Client: The target is the ArpU family transcriptional regulator from Streptococcus suis.

Target sequence: MFRFDKPDRLTTRSTQEDRLLNAIAVSQEVDEIERAISNLDKLHSDILTEKYVKRQKSDYGIHQDMNISESCFYKTLRTALVDFACIFKNGELLQYKDSQG

Starting minibinder: SNLAKRELLLIALAVAKVLAILLSKGIKDPELEIEFSKLDEEDGNVLLAIIRVKDDDGKIRYFRVIIELEDGKLVKLEVKEVSKEEAEAIIAAN

Modelled complex:
């Protein structure tokens, strides 16, 4: 009985090389997240980046360096996250499902 | 590195999704912190995060977030509220 095809042995890369290329590749989704954050108003973009992306400063350190009150910082942070959710994929994050959806 | 940048950006996405869910439930001023995050070292396509939330009453809640990418596309963004004990177990296992 003839085997009809033989391409099963052909590979151009090892499995580990495939993993490295995928891990190194900048995904379209990751780029889209970065662009959405960078497209926010400067203060909002800076707060999200410092708080959740860099994660090198305490909340106090962030609002001290930005010269805003603690209260203003938290209100601005919430606004920044909502604005990001509105921009990213045209508000896809704001969609949620309950028993009806 | 690109993997480190990817992890940090996916963390921002995870926090934004948890916030959106909390706001939809009527929580007005939640505080969100990253308790734990780990990007799959094999492919960098799976993020696991534990987000600690302090709600309006000061109650502490924990959320497990799983984000999966396939061919650079978001194919999973799953949020589940978990107990403190479950969160600690997840962190210890990873």
């Amino acid at each position: 009985m003839f085997r009809f095809d033989k391409p099963d042995r052909l590979t151009t890369r090892s499995t580990q090389e495939d993993r490295l290329l995928n891990a190194i590749a900048v995904s379209q989704e990751v780029d889209e997240i970065e662009r959405a954050i960078s497209n926010l108003d400067k203060l909002h973009s800076d707060i999200l980046t410092e708080k959740y992306v860099k994660r090198q400063k305490s909340d106090y350190g962030i609002h001290q360096d930005m010269n805003i009150s603690e209260s203003c910082f938290y209100k601005t942070l919430r606004t920044a996250l909502v604005d990001f959710a509105c921009i990213f994929k045209n508000g896809e994050l704001l969609q949620y499902k309950d028993s009806q959806g | 590195s690109n993997l480190a940048k990817r992890e940090l950006l996916l963390i921002a996405l995870a926090v934004a999704k948890v916030l959106a869910i909390l706001l939809s439930k009527g929580i007005k001023d939640p505080e969100l912190e990253i308790e734990f995050s780990k990007l799959d070292e094999e492919d960098g396509n799976v993020l696991l995060a534990i987000i600690r939330v302090k709600d309006d009453d000061g109650k502490i809640r924990y959320f497990r977030v799983i984000i999966e990418l396939e061919d650079g596309k978001l194919v999973k963004l799953e949020v589940k509220e978990v107990s403190k004990e479950e969160a600690e177990a997840i962190i210890a296992a990873n």

Consultant: Every structure and outcome here comes from a prediction model, with no binding measured.

Client: What does the binder swap A12T do?

Consultant: Ala12, in the binder's first helix, only grazes the target's Ile37, Tyr52, Val53 and Phe84. The swap is predicted to be beneficial, making this design the incumbent. Thr12 settles against Ile37, although binder Leu13 loses its contact with Phe84. The slightly larger side chain probably fills space that alanine leaves empty.

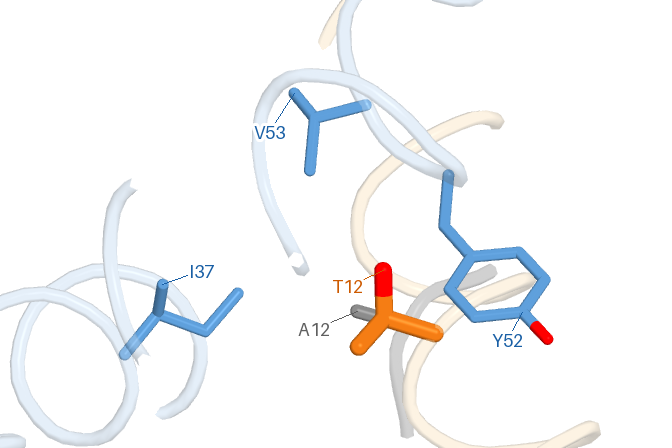
Binder swap A12T, with the old side chain gray, the new one orange, and target Ile37, Tyr52 and Val53 blue. These views use one predicted model apiece and draw its polar contacts as dashes; the text follows the consensus of the predictions, so the two can differ.

Client: With Thr12 in place, how does L19I fare?

Consultant: Leu19, farther along that helix, rests against target Arg78 and Leu81. The variant ranks lower, so leucine stays. Ile19 reaches the same partners, and the contacts alone don't explain the drop. Branching next to the backbone may suit this helical position less well.

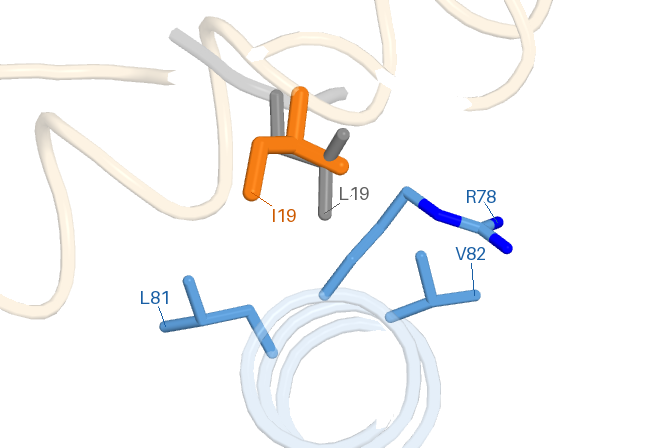
L19I beside target Arg78, Leu81 and Val82.

Client: What about I34V?

Consultant: Ile34, on the binder's first strand, lies against target Tyr52 and Arg55. This trial is predicted to be neutral, and the incumbent stands. Val34 keeps both contacts, suggesting that isoleucine's extra carbon adds little.

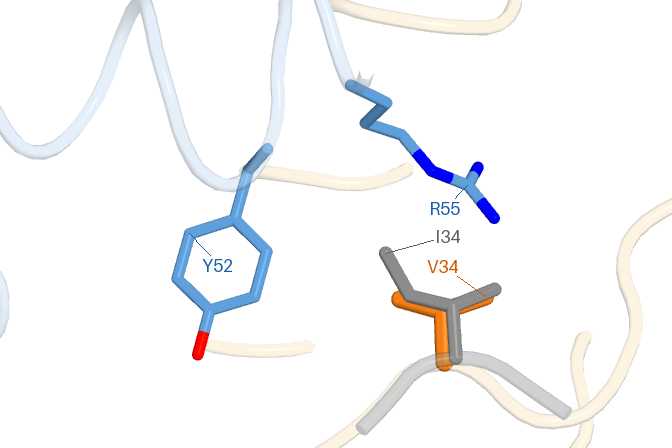
I34V with target Tyr52 and Arg55.

Client: And I11Y?

Consultant: Ile11, in the binder's first helix, makes only light contact with target Arg55. By the model, the tyrosine variant is less likely to bind, and it is set aside. It has no reliable placement on the target, so its contacts can't be read. One possibility is that the large ring doesn't fit the available space.

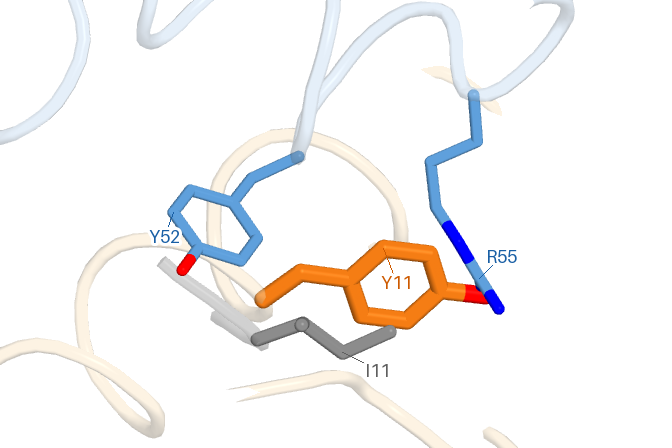
I11Y shown with target Tyr52 and Arg55.

Client: What happens with L13I?

Consultant: Binder Leu13 extends from the first helix into a hydrophobic patch formed by target Ile33, Phe88 and Leu93. The swap is predicted to diminish binding, so Leu13 remains. The model can't settle on a bound arrangement for this variant. Since the two side chains match in size and are both nonpolar, shape or leucine's greater preference for helices is the likelier cause.

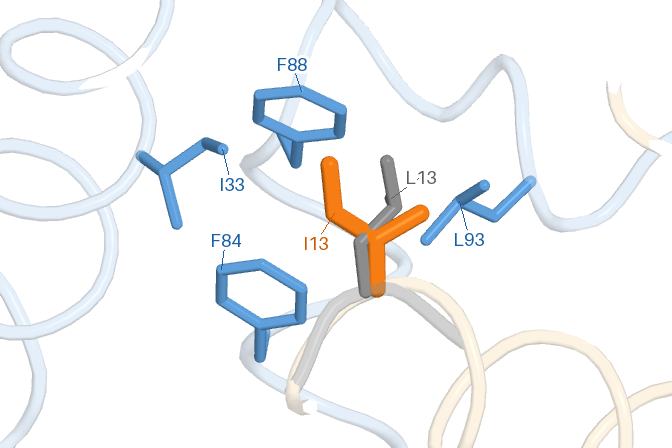
L13I with target Ile33, Phe84, Phe88 and Leu93.

Client: How does L32M compare with the incumbent?

Consultant: Leu32, on the binder's first strand, has a backbone hydrogen bond with target Tyr52. The two designs rank about level, and the swap isn't kept. Met32 just brushes target Tyr52 and Leu81, while binder Ile34 loses its packing against target Arg55. Neither that packing nor the hydrogen bond seems decisive.

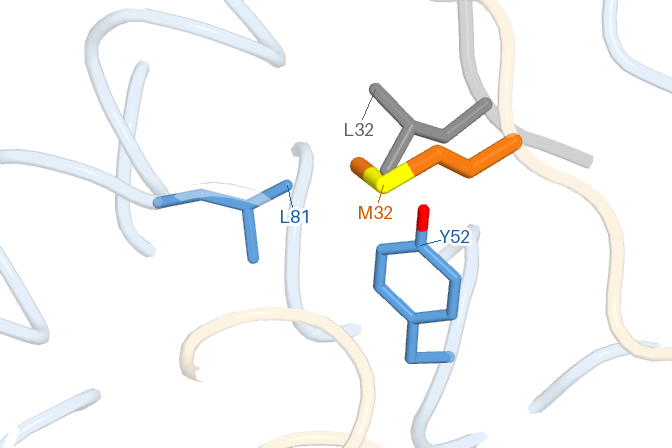
L32M near target Tyr52 and Leu81.

Client: What does the model make of L9T?

Consultant: Leu9, in the binder's first helix, nestles among target Val30, Ile33, Glu34 and Val53. Threonine there is predicted to be deleterious, and the incumbent keeps leucine. No trustworthy bound structure emerges to show new contacts. A shorter, more polar side chain probably can't span this largely nonpolar surface as leucine does.

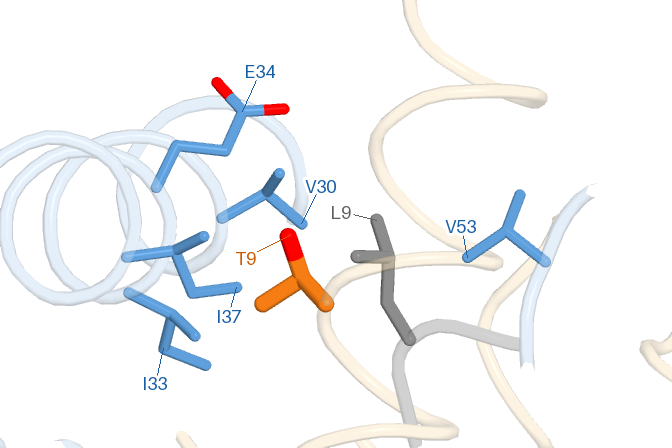
L9T with target Val30, Ile33, Glu34, Ile37 and Val53.

Client: And the trial with A20V?

Consultant: Ala20, also in the binder's first helix, is just within reach of target Leu93 and Leu94. The swap is predicted to stabilize the complex and joins Thr12 in the incumbent. Val20 presses against Leu94, and that added hydrophobic contact likely explains the gain. The gain comes despite the loss of binder Glu33's salt bridge to target Lys51 and binder Ile34's contact with target Arg55.

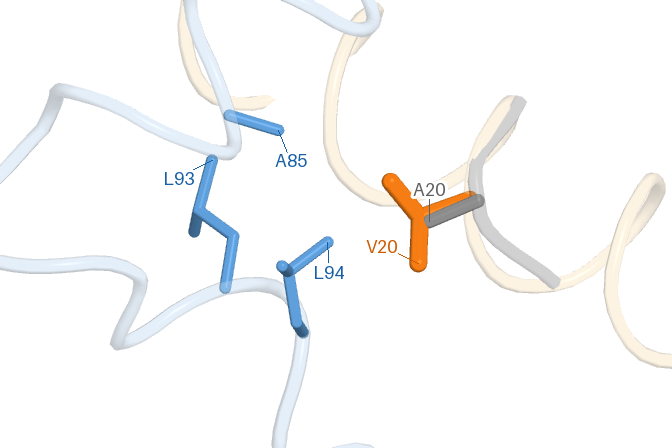
A20V beside target Ala85, Leu93 and Leu94.

Client: What comes of L8G?

Consultant: Binder Leu8, in the same helix, leans on target Val53 and Arg55. This variant ranks far higher and becomes the incumbent. Gly8 itself only skims target Tyr52, Val53 and Arg55, but contacts appear elsewhere. Binder Ala4 gains a backbone hydrogen bond with Arg55, binder Ile11 packs against that same arginine, and binder Glu33 regains its salt bridge to target Lys51. Glycine usually costs a helix some stability, so a plausible reading is that leucine's bulk holds the surfaces apart, and removing it more than repays that cost.

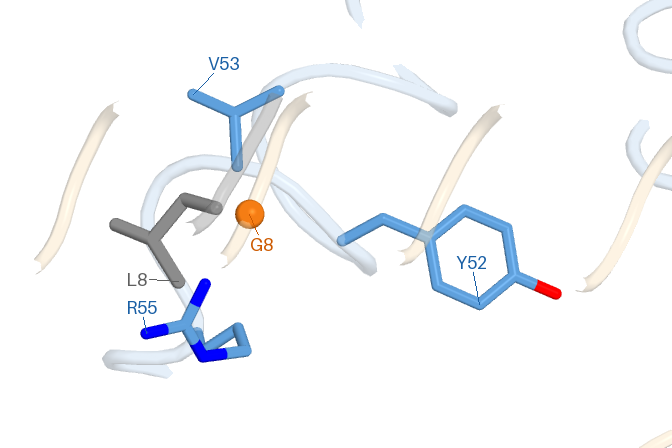
L8G with target Tyr52, Val53 and Arg55.

Client: On that background, what about K5M?

Consultant: Lys5, early in the binder's first helix, forms a salt bridge with target Glu34. Predicted binding is essentially unchanged, so lysine stays. Met5 can't pair charges and makes only glancing contact with target Glu34 and Val53. The salt bridge may be worth little, as is common when water competes for the charged groups.

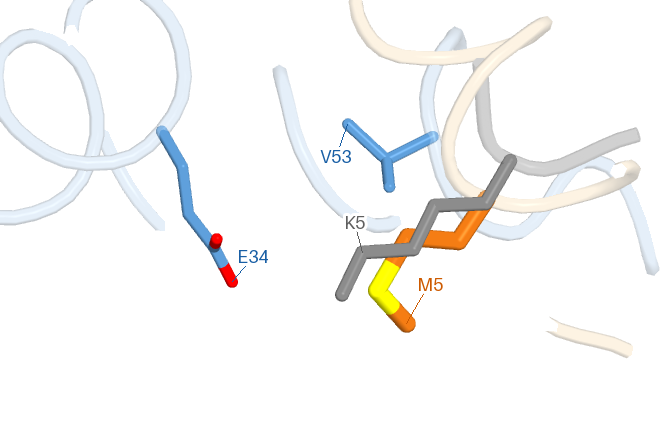
K5M near target Glu34 and Val53.

Client: How does A4F do?

Consultant: Binder Ala4, next door in the helix, has that backbone hydrogen bond with target Arg55. The swap is predicted to be neutral and isn't carried forward. Phe4 preserves the bond and adds packing against target Lys54 and Arg55. The contacts don't show why this brings no gain, though a ring lying on flexible, charged side chains may offer little.

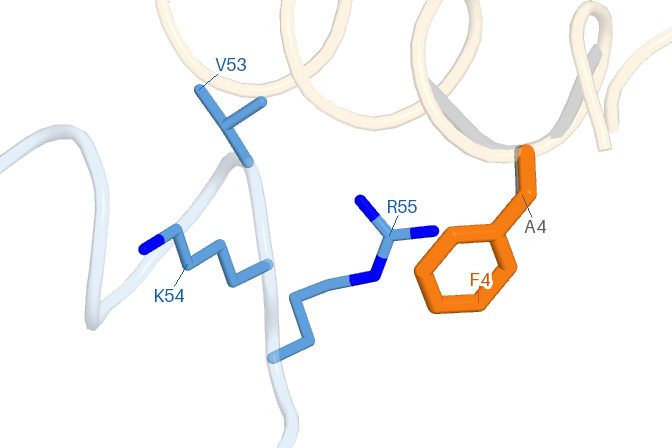
A4F beside target Val53, Lys54 and Arg55.

Client: What is the effect of D29E?

Consultant: Asp29, in a binder loop, sits against target Arg78 and forms a salt bridge with it. The variant ranks about the same, leaving the incumbent in place. Glu29 still lies against Arg78 but loses the bridge, perhaps because its longer side chain puts the charge elsewhere.

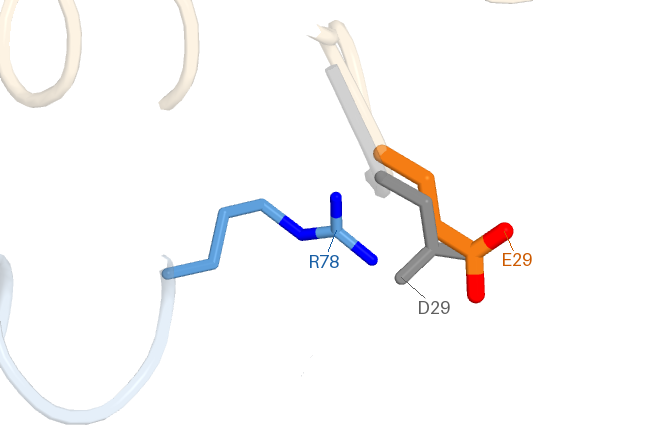
D29E with target Arg78.

Client: And D29A at the same position?

Consultant: The comparison is again with binder Asp29, packed and charge-paired with target Arg78. Alanine is predicted to be neutral too, so aspartate stays. Ala29 has no charge and hardly reaches the arginine. Together, these trials suggest that neither the charge nor the packing here contributes much.

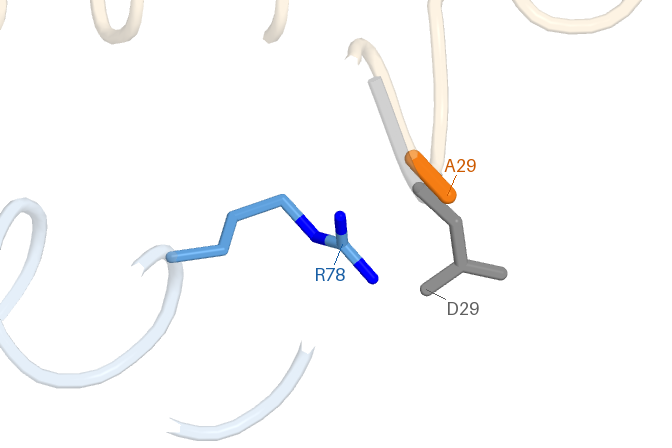
D29A with target Arg78.

Client: Where does V75L land?

Consultant: Val75, on the binder's fourth strand, has a faint contact with target Gly101. The ranking hardly moves, and valine is retained. Leu75 makes no consistent contact with the target, so the position is probably too peripheral for this swap to matter.

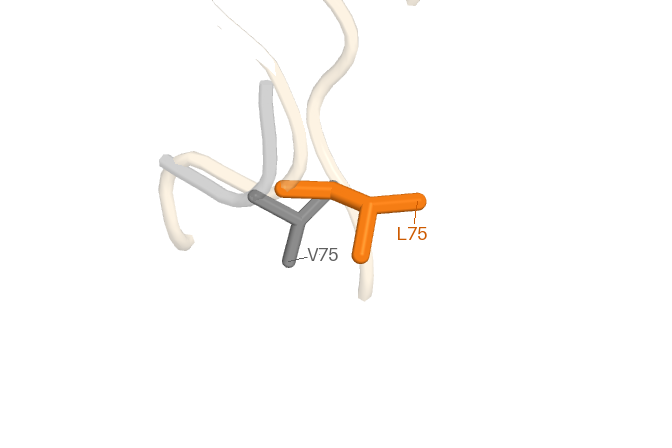
V75L, with no target residue close enough to be drawn.

Client: What about L32I?

Consultant: In the current incumbent, binder Leu32 only brushes target Tyr52. By the model, the variant is about as likely to bind, and it isn't adopted. Ile32 has no lasting target contact. As with methionine, the result suggests that the interface depends little on which nonpolar side chain sits here.

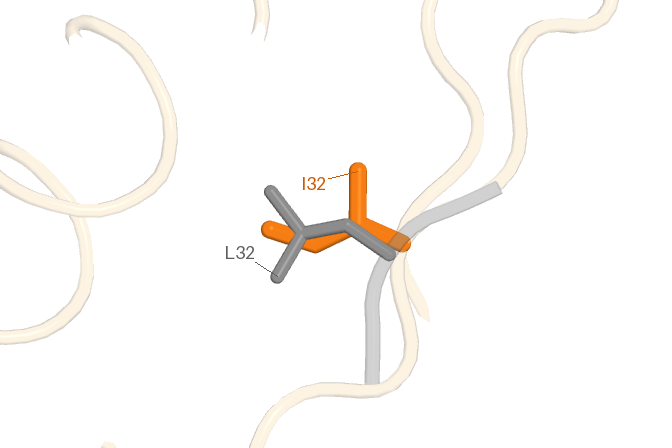
L32I, with no target residue near enough to show.

Client: How does L77E turn out?

Consultant: Leu77, on the binder's fourth strand, lightly touches target Leu93. The prediction is neutral, so the incumbent holds. Glu77 has a similarly slight contact, while binder Lys17 loses its hydrogen bond to the backbone of Leu93. A charge seems tolerable at this margin, and that bond appears dispensable.

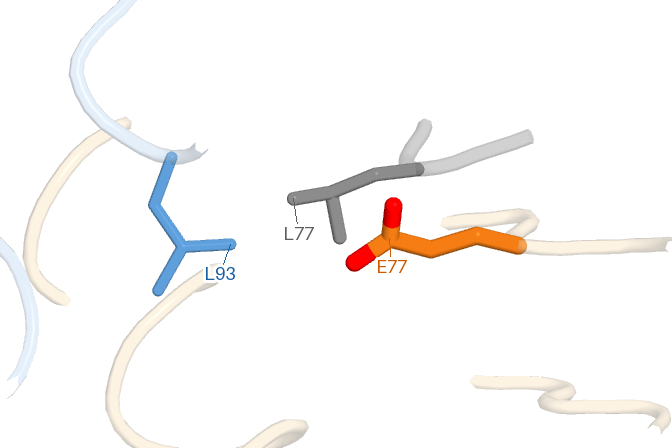
L77E near target Leu93.

Client: Which design comes out best overall?

Consultant: The one carrying L8G, A12T and A20V. It ranks far higher than the start, and its interface is predicted with confidence.

Its sequence: SNLAKREGLLITLAVAKVLVILLSKGIKDPELEIEFSKLDEEDGNVLLAIIRVKDDDGKIRYFRVIIELEDGKLVKLEVKEVSKEEAEAIIAAN

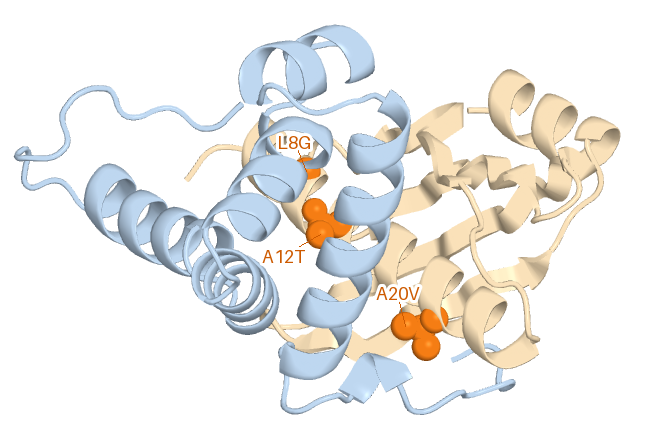
The whole final complex, with the target pale blue, the binder pale orange, and the side chains that differ from the start as orange spheres.

Client: So what does this target want from a binder?

Consultant: The predictions favor a closely fitted, mostly nonpolar face on the binder's first helix. They favor leucine at position 9, against target Val30, Ile33, Glu34 and Val53; at 13, against target Ile33, Phe88 and Leu93; and at 19, against target Arg78 and Leu81. Modestly larger side chains outrank alanine at 12 and 20: in the final design, Thr12 meets target Ile37 and Phe84, and Val20 meets target Leu94. At position 8, glycine is strongly preferred to leucine, apparently letting its neighbors engage target Arg55.

Binder Val15 and Ala16 extend that face, and binder Leu69, Gly72 and Leu74 meet the target around Glu29, but no trial tests them. The swaps at binder positions 4, 5, 29, 32, 34, 75 and 77 leave predicted binding about level, even where a salt bridge disappears. What the predictions advise avoiding is leucine's bulk at 8, tyrosine at 11, a short polar residue like threonine at 9, and even so similar a side chain as isoleucine at 13 or 19.